User: What surface does this minibinder cover on its target, protocatechuate 3,4-dioxygenase from Myxococcia?

Target sequence: MCGNYPDPFTRGLGPVCELTCAATLGPCYADTIERKDISEGQPGLPVRLALKIVDTDCNPVADAEVDIWHTSADGYYSGDDASAMCTLGNPAAEAARWMRGVQTTDAEGRVDFDTCFPGWYSGRTIHIHFQIRIGGTEFVTSQLFFDDALSDEIVASEPVYSDRGPRDTTNANDNVIGGGDIENVVLQTERQSDGAMLAWRTLVLRTSTGTPLCQI

Starting binder sequence: QFFDFEYLTKEEFDELFKRFLKWLEEKGLTFDPSDLEELLEEFGEEEGVPEEEYEEFRRFVLKFYKVKE

Computed backbone of the complex, before any changes:
């Protein structure tokens, strides 16, 4: 994916500075790599993931590490230090680091990633994990989601995903979400003329680790 | 924390899970979460997994796949 895409944060969307709530880290975090393109050439619907990090005063948060991880199109994780449940014991996945990456926010609180739409695995809605750290200190661990109708459309229509049939879990029935309010962690999306998906969200950090986090 | 091991180490858990996947392959079975509870029970019995280790293993596998016990 090589496109120049419009900046979604200048198109009239006002930031919502309501604190982003935490969600489970899960068992599938593993060592990562500082890089923008996290795909390692894996098949999938290309996604430019664009994030803006602000604090609860709506000020941009510079120099924050934004660490993301998610599944391949086939619904499993990479990394030899992830649980075997995450990699399904696949030797190629264990030897790889695809769909893992870290970027540091700029003066405007911005990071971009080039990745793929995640494949589903049983029991979970389609999601991207993230952790945001400042100076190595964890400020939030949570998850990003896609709109359910969009996810269903992609899984049904895109060949790289559709061979496995429809997913068994949606945002509406995912037990990790548990009926919680996820509006602030559902990505906004726009399909680009080259077929890639521009996906974006403003995320809101607490101003100190002493402030308790809400939970999804 | 997803894991709160009492009887297994992470390395032992991962090895046991890889043994389970191999056991499925050898029996000509596919991994299907809807059958998972029954398959784990048969695996634990046939492979002679000690009771405490088996119960802990079963608990985390079912937790990950959100299978109701």
């Amino acid at each position: 994916m090589c496109g120049n895409y419009p900046d979604p944060f200048t198109r009239g969307l006002g930031p919502v500075c309501e604190l982003t709530c935490a969600a489970t880290l899960g068992p599938c975090y593993a060592d990562t790599i500082e890089r923008k393109d996290i795909s390692e050439g894996q098949p999938g619907l290309p996604v430019r993931l664009a994030l803006k990090i602000v604090d609860t005063d709506c000020n941009p948060v510079a120099d924050a590490e934004v660490d993301i991880w998610h599944t391949s199109a086939d619904g499993y994780y990479s990394g030899d230090d992830a649980s075997a449940m995450c990699t399904l014991g696949n030797p190629a996945a264990e030897a790889a680091r695809w769909m893992r990456g870290v970027q540091t926010t700029d003066a405007e609180g911005r990071v971009d990633f080039d990745t793929c739409f995640p494949g589903w695995y049983s029991g979970r809605t389609i999601h991207i994990h993230f952790q945001i750290r400042i100076g190595g200190t964890e400020f939030v661990t949570s998850q990003l989601f896609f709109d359910d109708a969009l996810s269903d459309e992609i899984v049904a229509s895109e060949p790289v995903y559709s061979d496995r049939g429809p997913r068994d879990t949606t945002n509406a029935n995912d037990n990790v979400i548990g009926g919680g309010d996820i509006e602030n962690v559902v990505l906004q999306t726009e399909r680009q003329s080259d077929g890639a998906m521009l996906a974006w969200r403003t995320l809101v950090l607490r101003t100190s680790t002493g402030t308790p986090l809400c939970q999804i | 924390q997803f894991f709160d091991f009492e009887y297994l180490t992470k390395e032992e858990f991962d090895e046991l899970f890889k043994r389970f996947l191999k056991w499925l392959e050898e029996k000509g079975l596919t991994f299907d979460p809807s059958d998972l509870e029954e398959l784990l029970e048969e695996f634990g019995e046939e492979e002679g997994v000690p009771e405490e280790e088996y119960e802990e293993f079963r608990r985390f596998v079912l937790k990950f796949y959100k299978v109701k016990e």

Reply: It covers a patch made mostly of loops. Target A84 and M85 sit in a helix, with S83, L88 and the acidic E94 nearby, while other loops contribute P27, C28 and Y121 through G123. The binder meets them with its N-terminal loop and three helices. All structures and outcomes here are model predictions, with no binding measured.

User: The first variant combines D14G and F64V. Binder D14, in helix 1, hydrogen-bonds to target S83 and the A84 backbone. Binder F64, in helix 3, rests against target P27, C28, M85 and Y121. Is the pair expected to increase affinity?

Reply: No, a large decrease is expected, and the binder has no reliable placement. Glycine cannot make side-chain hydrogen bonds and valine has less reach than phenylalanine, so either could be responsible. The starting design remains the incumbent, the best so far.

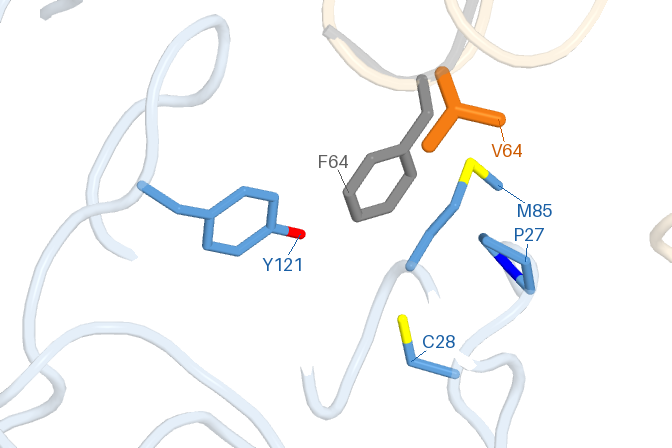
F64V overlaid on the earlier pose near target P27, C28, M85 and Y121, with the old side chain gray, the new one orange and target residues blue. These views use one predicted model apiece and draw its polar contacts as dashes; the text counts only contacts that most of the models share.

User: Take F2H, L21Y and F64Q. Binder F2, in the N-terminal loop, touches target P27 and M85, L21 in helix 1 touches target L88, and F64 has the same partners. Does this variant enhance predicted binding?

Reply: No, it sharply reduces predicted binding, again without a trustworthy pose. Each mutation brings a polar group to a nonpolar contact, a plausible cost that cannot be assigned to any one of them.

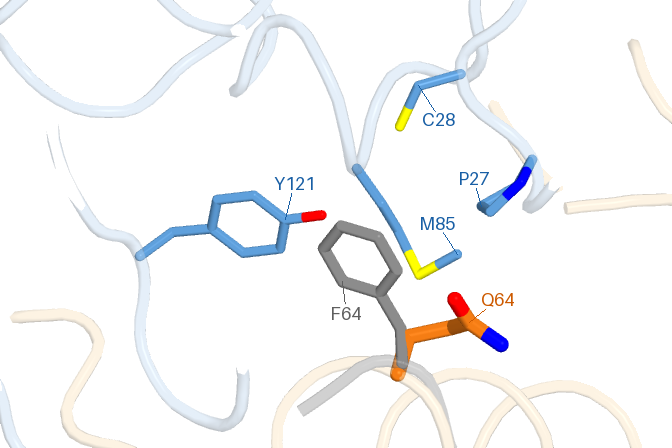
F64Q overlaid on the earlier pose beside target P27, C28, M85 and Y121.

User: Binder K18, in helix 1, touches target A84 and G89 and forms a salt bridge with E94. K66, in helix 3, meets target G123. If K18R and K66L were made, would predicted binding suffer?

Reply: No, it would improve, and this variant becomes the incumbent. R18 keeps A84 and the salt bridge but leaves G89, while L66 only grazes target G123 and N175. Arginine's broad charged group may pair better with glutamate, though leucine's contribution cannot be separated.

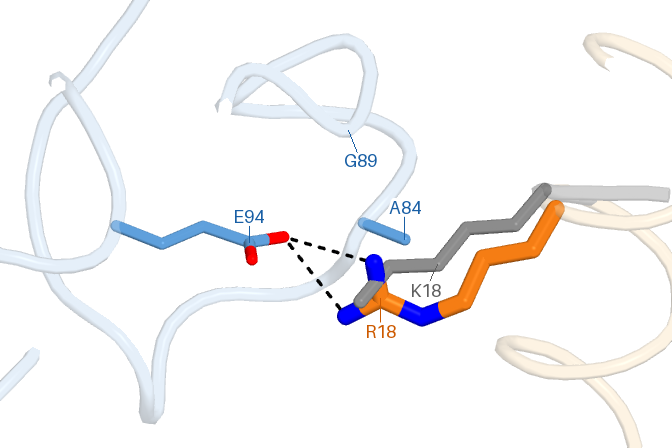
K18R with target A84, G89 and E94.

User: Binder F17, in helix 1, lies against target A84, M85 and L88. Y65, in helix 3, touches M85 and hydrogen-bonds to its backbone. Are F17Y and Y65W expected to raise affinity?

Reply: No, a steep drop is expected. Y17 keeps A84 and M85 but loses L88. W65 leaves M85 for target L88 and S122, and binder V61 also loses M85. The larger side chains may disrupt the close fit around that methionine.

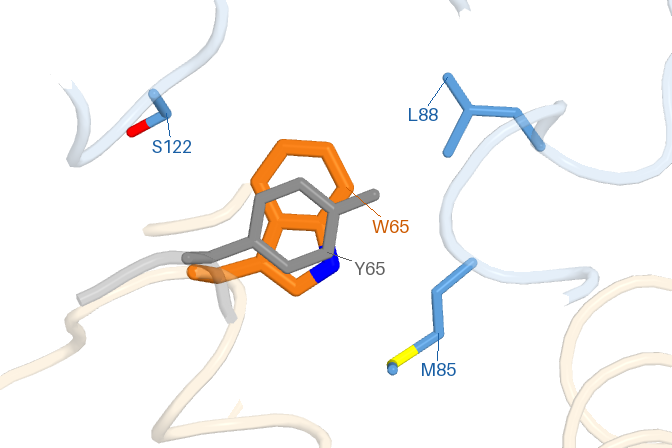
Y65W with target M85, L88 and S122.

User: Binder V61, in helix 3, touches target M85, as does F64 alongside its P27, C28 and Y121 contacts. Does V61Y with F64R enhance modelled binding?

Reply: No, modelled binding is far weaker, and no dependable pose emerges. Arginine would put a charge in a largely nonpolar site, and tyrosine may be too bulky for the valine's place.

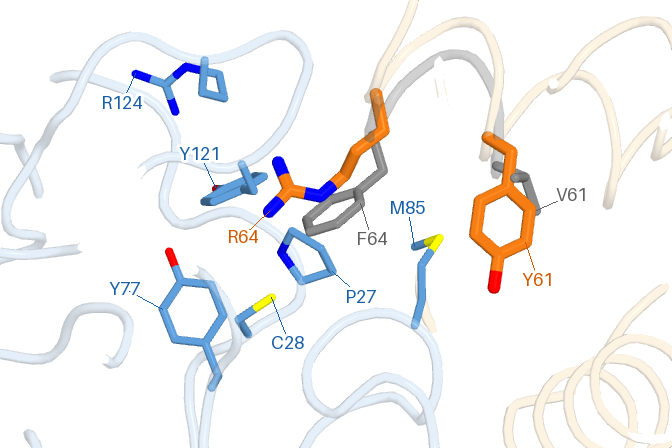
F64R and V61Y overlaid on the earlier pose among target P27, C28, Y77, M85, Y121 and R124.

User: Binder Q1 has no consistent target contact, and F60, in helix 3, only brushes target M85. With Q1S and F60T, would predicted binding suffer?

Reply: No, it would hold about steady, and the incumbent stays. S1 finds no regular partner and T60 still brushes M85. Elsewhere, binder V67 gains target G123 while V61 loses M85. The ring at position 60 appears dispensable, probably because it contributes so little contact.

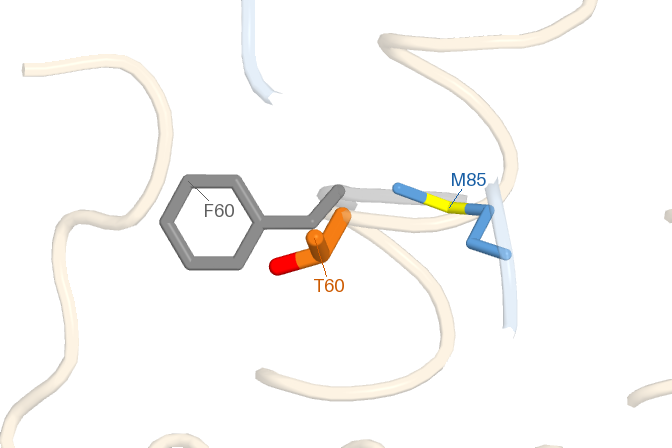
F60T beside target M85.

User: Consider F3Y, Y65F and V67G. Binder F3, in the N-terminal loop, touches target P27 and M85. Y65 has its contact and hydrogen bond with M85, and V67, in the C-terminal loop, has no stable partner. Is higher affinity expected?

Reply: Yes, an increase is expected, and all three mutations enter the incumbent. Y3 keeps P27 and trades M85 for a hydrogen bond to target S83. F65 gives up its hydrogen bond to M85 but sits against both M85 and L88, with a backbone hydrogen bond to target S122. G67 skims target N175. Removing the hydroxyl may let the ring at 65 settle into a nonpolar spot, but none of these mutations appears alone.

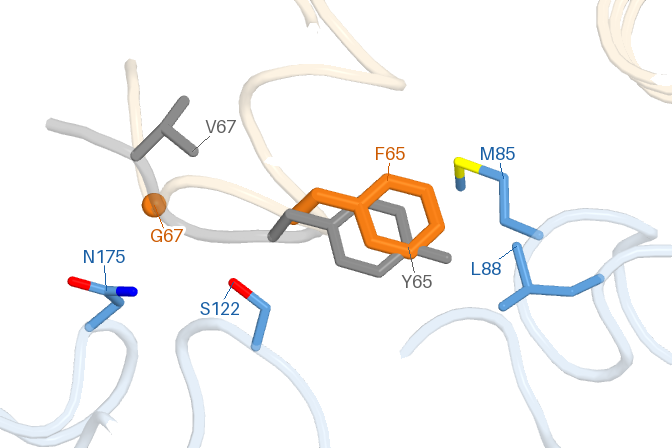
Y65F and V67G with target M85, L88, S122 and N175.

User: Binder F13, in helix 1, rests on target M85, and F64 still spans P27, C28, M85 and Y121. Does F13M with F64Q strengthen predicted binding?

Reply: No, it greatly weakens predicted binding, leaving the pose uncertain. Two rigid rings beside M85 give way to flexible chains, one of them polar. F64Q has now fared badly with different companions, which casts suspicion on it without clearing F13M.

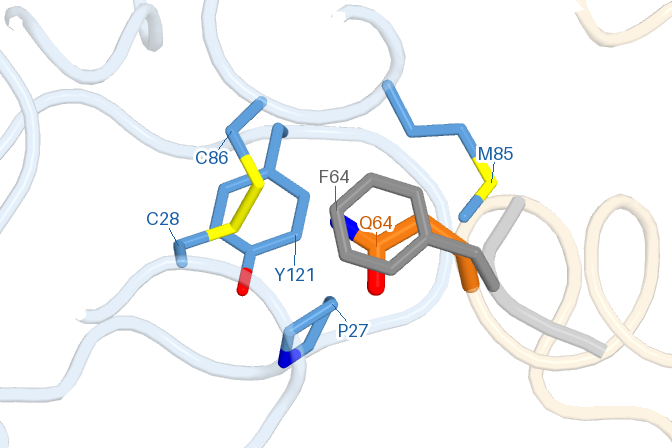
F64Q near target P27, C28, M85, C86 and Y121.

User: Binder D14 hydrogen-bonds to target S83 and A84, P33 in helix 2 touches target S122, and F64 is in its usual site. If D14Y, P33N and F64W were made, would modelled binding suffer?

Reply: Yes, it would suffer badly, with no credible placement. Tryptophan is aromatic but may be too large here. Losing the aspartate's hydrogen bonds or the proline's rigidity could matter as well.

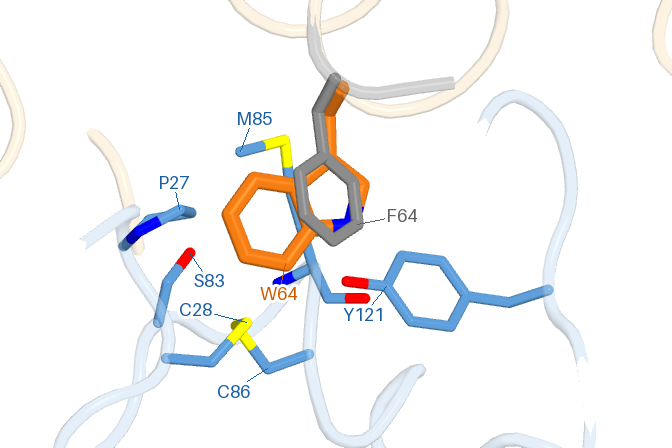
F64W overlaid on the earlier pose among target P27, C28, S83, M85, C86 and Y121.

User: Binder F13 contacts target M85, while R18 contacts A84 and pairs with E94. Are F13Y and R18N expected to increase affinity?

Reply: No, a large decrease is expected. Y13 still contacts M85, but N18 loses the salt bridge and hardly reaches A84. Binder D14 also loses its close fit against A84, and V61 leaves M85. A short, neutral asparagine cannot replace the charge pair, which is a likely reason, although the hydroxyl at 13 may contribute.

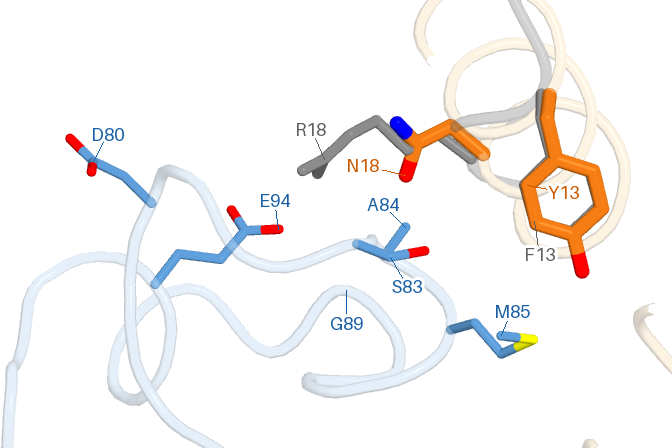
R18N and F13Y with target D80, S83, A84, M85, G89 and E94.

User: What about L21S with F64V, where binder L21 touches target L88 and F64 covers the site between P27 and Y121? Does that enhance predicted binding?

Reply: No, predicted binding falls steeply and the pose is unresolved. Both side chains shrink, which probably leaves nonpolar target surface uncovered.

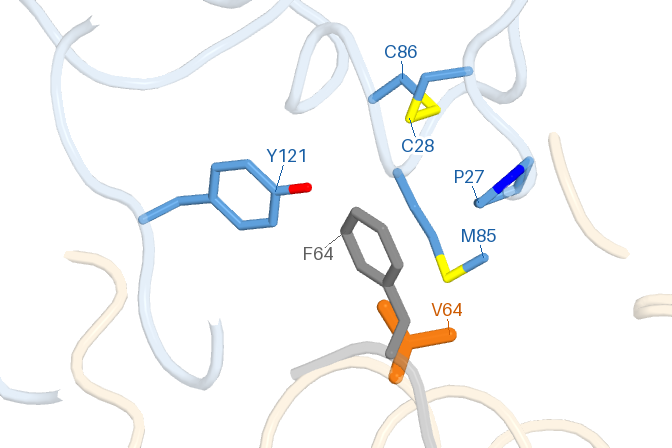
F64V near target P27, C28, M85, C86 and Y121.

User: Binder K10, in helix 1, lightly touches target D81, A82 and S83. E42, in helix 2, has no persistent target contact. Would predicted binding suffer with the charge reversals K10E and E42R?

Reply: No, it would improve, making this the new incumbent. Neither new residue holds a target contact. Binder Y3 even loses its hydrogen bond to S83, D14 its close fit against A84, and V61 its contact with M85. The contacts do not explain this gain.

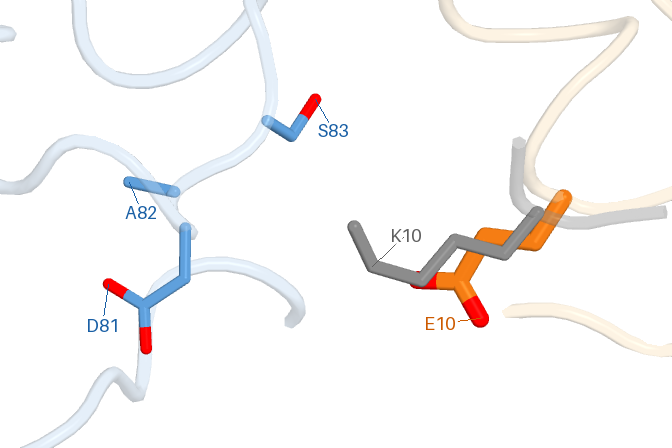
K10E near target D81, A82 and S83.

User: In this incumbent, binder Q1 touches target L25, F2 lies across G26, P27 and M85, and L66 grazes S122 and N175. Are Q1W, F2W and L66Y expected to raise affinity?

Reply: No, much lower affinity is expected. Both tryptophans lie on G26 and P27, giving up L25 and M85, while Y66 only skims G123 and N175. The bulky rings may compete for the same short stretch of loop.

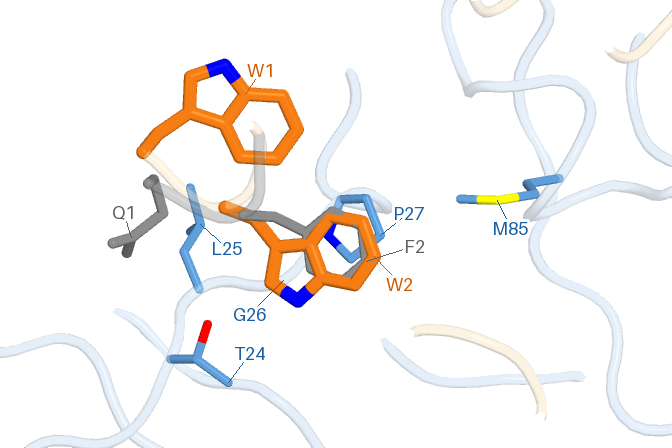
F2W and Q1W with target T24, L25, G26, P27 and M85.

User: Take F2M, F60Y and L66V. Binder F2 covers target G26, P27 and M85, whereas F60 has only a faint contact with M85, and L66 with S122 and N175. Does this enhance modelled binding?

Reply: No, it reduces modelled binding by a wide margin. M2 loses M85 and merely brushes L25, G26 and P27. Y60 remains marginal at M85, as is V66 at G123. The clearest change is at position 2, suggesting that a flat ring suits the glycine and proline surface better than a flexible chain.

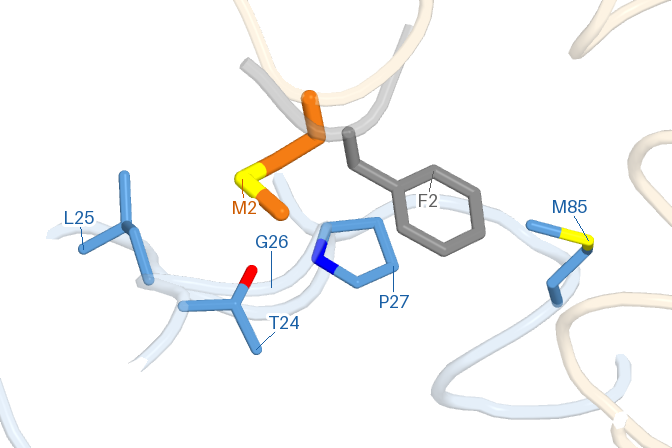
F2M with target T24, L25, G26, P27 and M85.

User: Binder F65 rests against target M85 and L88 and makes backbone hydrogen bonds with S122 and G123, while F60 skims M85. If F60Y and F65S were made, would predicted binding suffer?

Reply: Yes, it would decline, though less severely than with the previous variant. S65 retains the backbone bond to S122 but loses M85, L88 and the bond to G123. Y60 still skims M85, so the missing ring at 65 is the likelier cause.

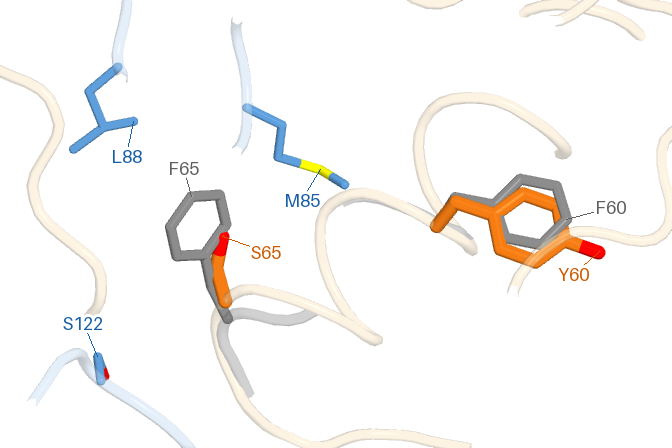
F65S and F60Y with target M85, L88 and S122.

User: Binder F2 touches target G26, P27 and M85, Y3 touches P27, and R18 meets A84 and E94. Are F2Y, Y3Q and R18M expected to increase affinity?

Reply: No, a large decrease is expected. Y2 keeps P27 and M85 but loses G26, and Q3 has no lasting contact. M18 touches A84 and G89 without a salt bridge, while binder D14 regains its fit against A84. Losing the ring at 3 and the charge at 18 could both be costly.

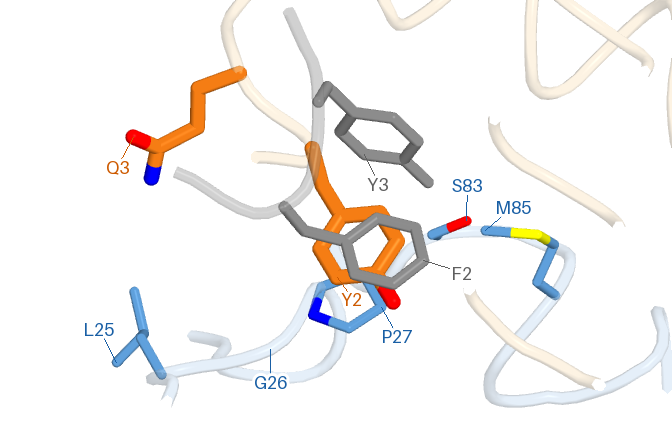
F2Y and Y3Q with target L25, G26, P27, S83 and M85.

User: Which design comes out best overall?

Reply: The incumbent carrying F3Y, K10E, K18R, E42R, Y65F, K66L and V67G. It is predicted to bind far better than the start, and its interface is modelled with confidence.

Final binder sequence: QFYDFEYLTEEEFDELFRRFLKWLEEKGLTFDPSDLEELLERFGEEEGVPEEEYEEFRRFVLKFFLGKE

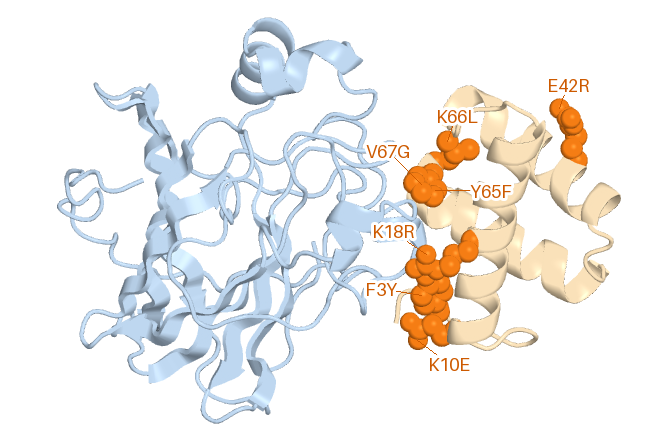
The whole final complex, with the target pale blue, the binder pale orange and side chains that differ from the start as orange spheres.

User: What does this target want from a binder?

Reply: The predictions favor a nonpolar cluster around target M85, built from phenylalanines at binder positions 2, 13, 17, 64 and 65. F64 also reaches target P27, C28 and Y121, and every variant replacing it loses a reliable pose, though always alongside other mutations. Target P27 suits rings at binder positions 2 and 3, and target L88 is covered by binder F17, L21, F31 and F65.

At the edges, the predictions favor a long, positive side chain at binder 18 for target E94, and aspartate at 14 for the A84 backbone. Backbone hydrogen bonds tie binder F65 to target S122 and G123, and binder G67 to target N175. Positions 1 and 60 appear to tolerate small polar residues.

The changes to avoid are shrinking or enlarging the central rings, adding polar or charged groups among them, and removing the charge at 18. Because the mutations come in groups, the evidence for this overall pattern is stronger than for any single position.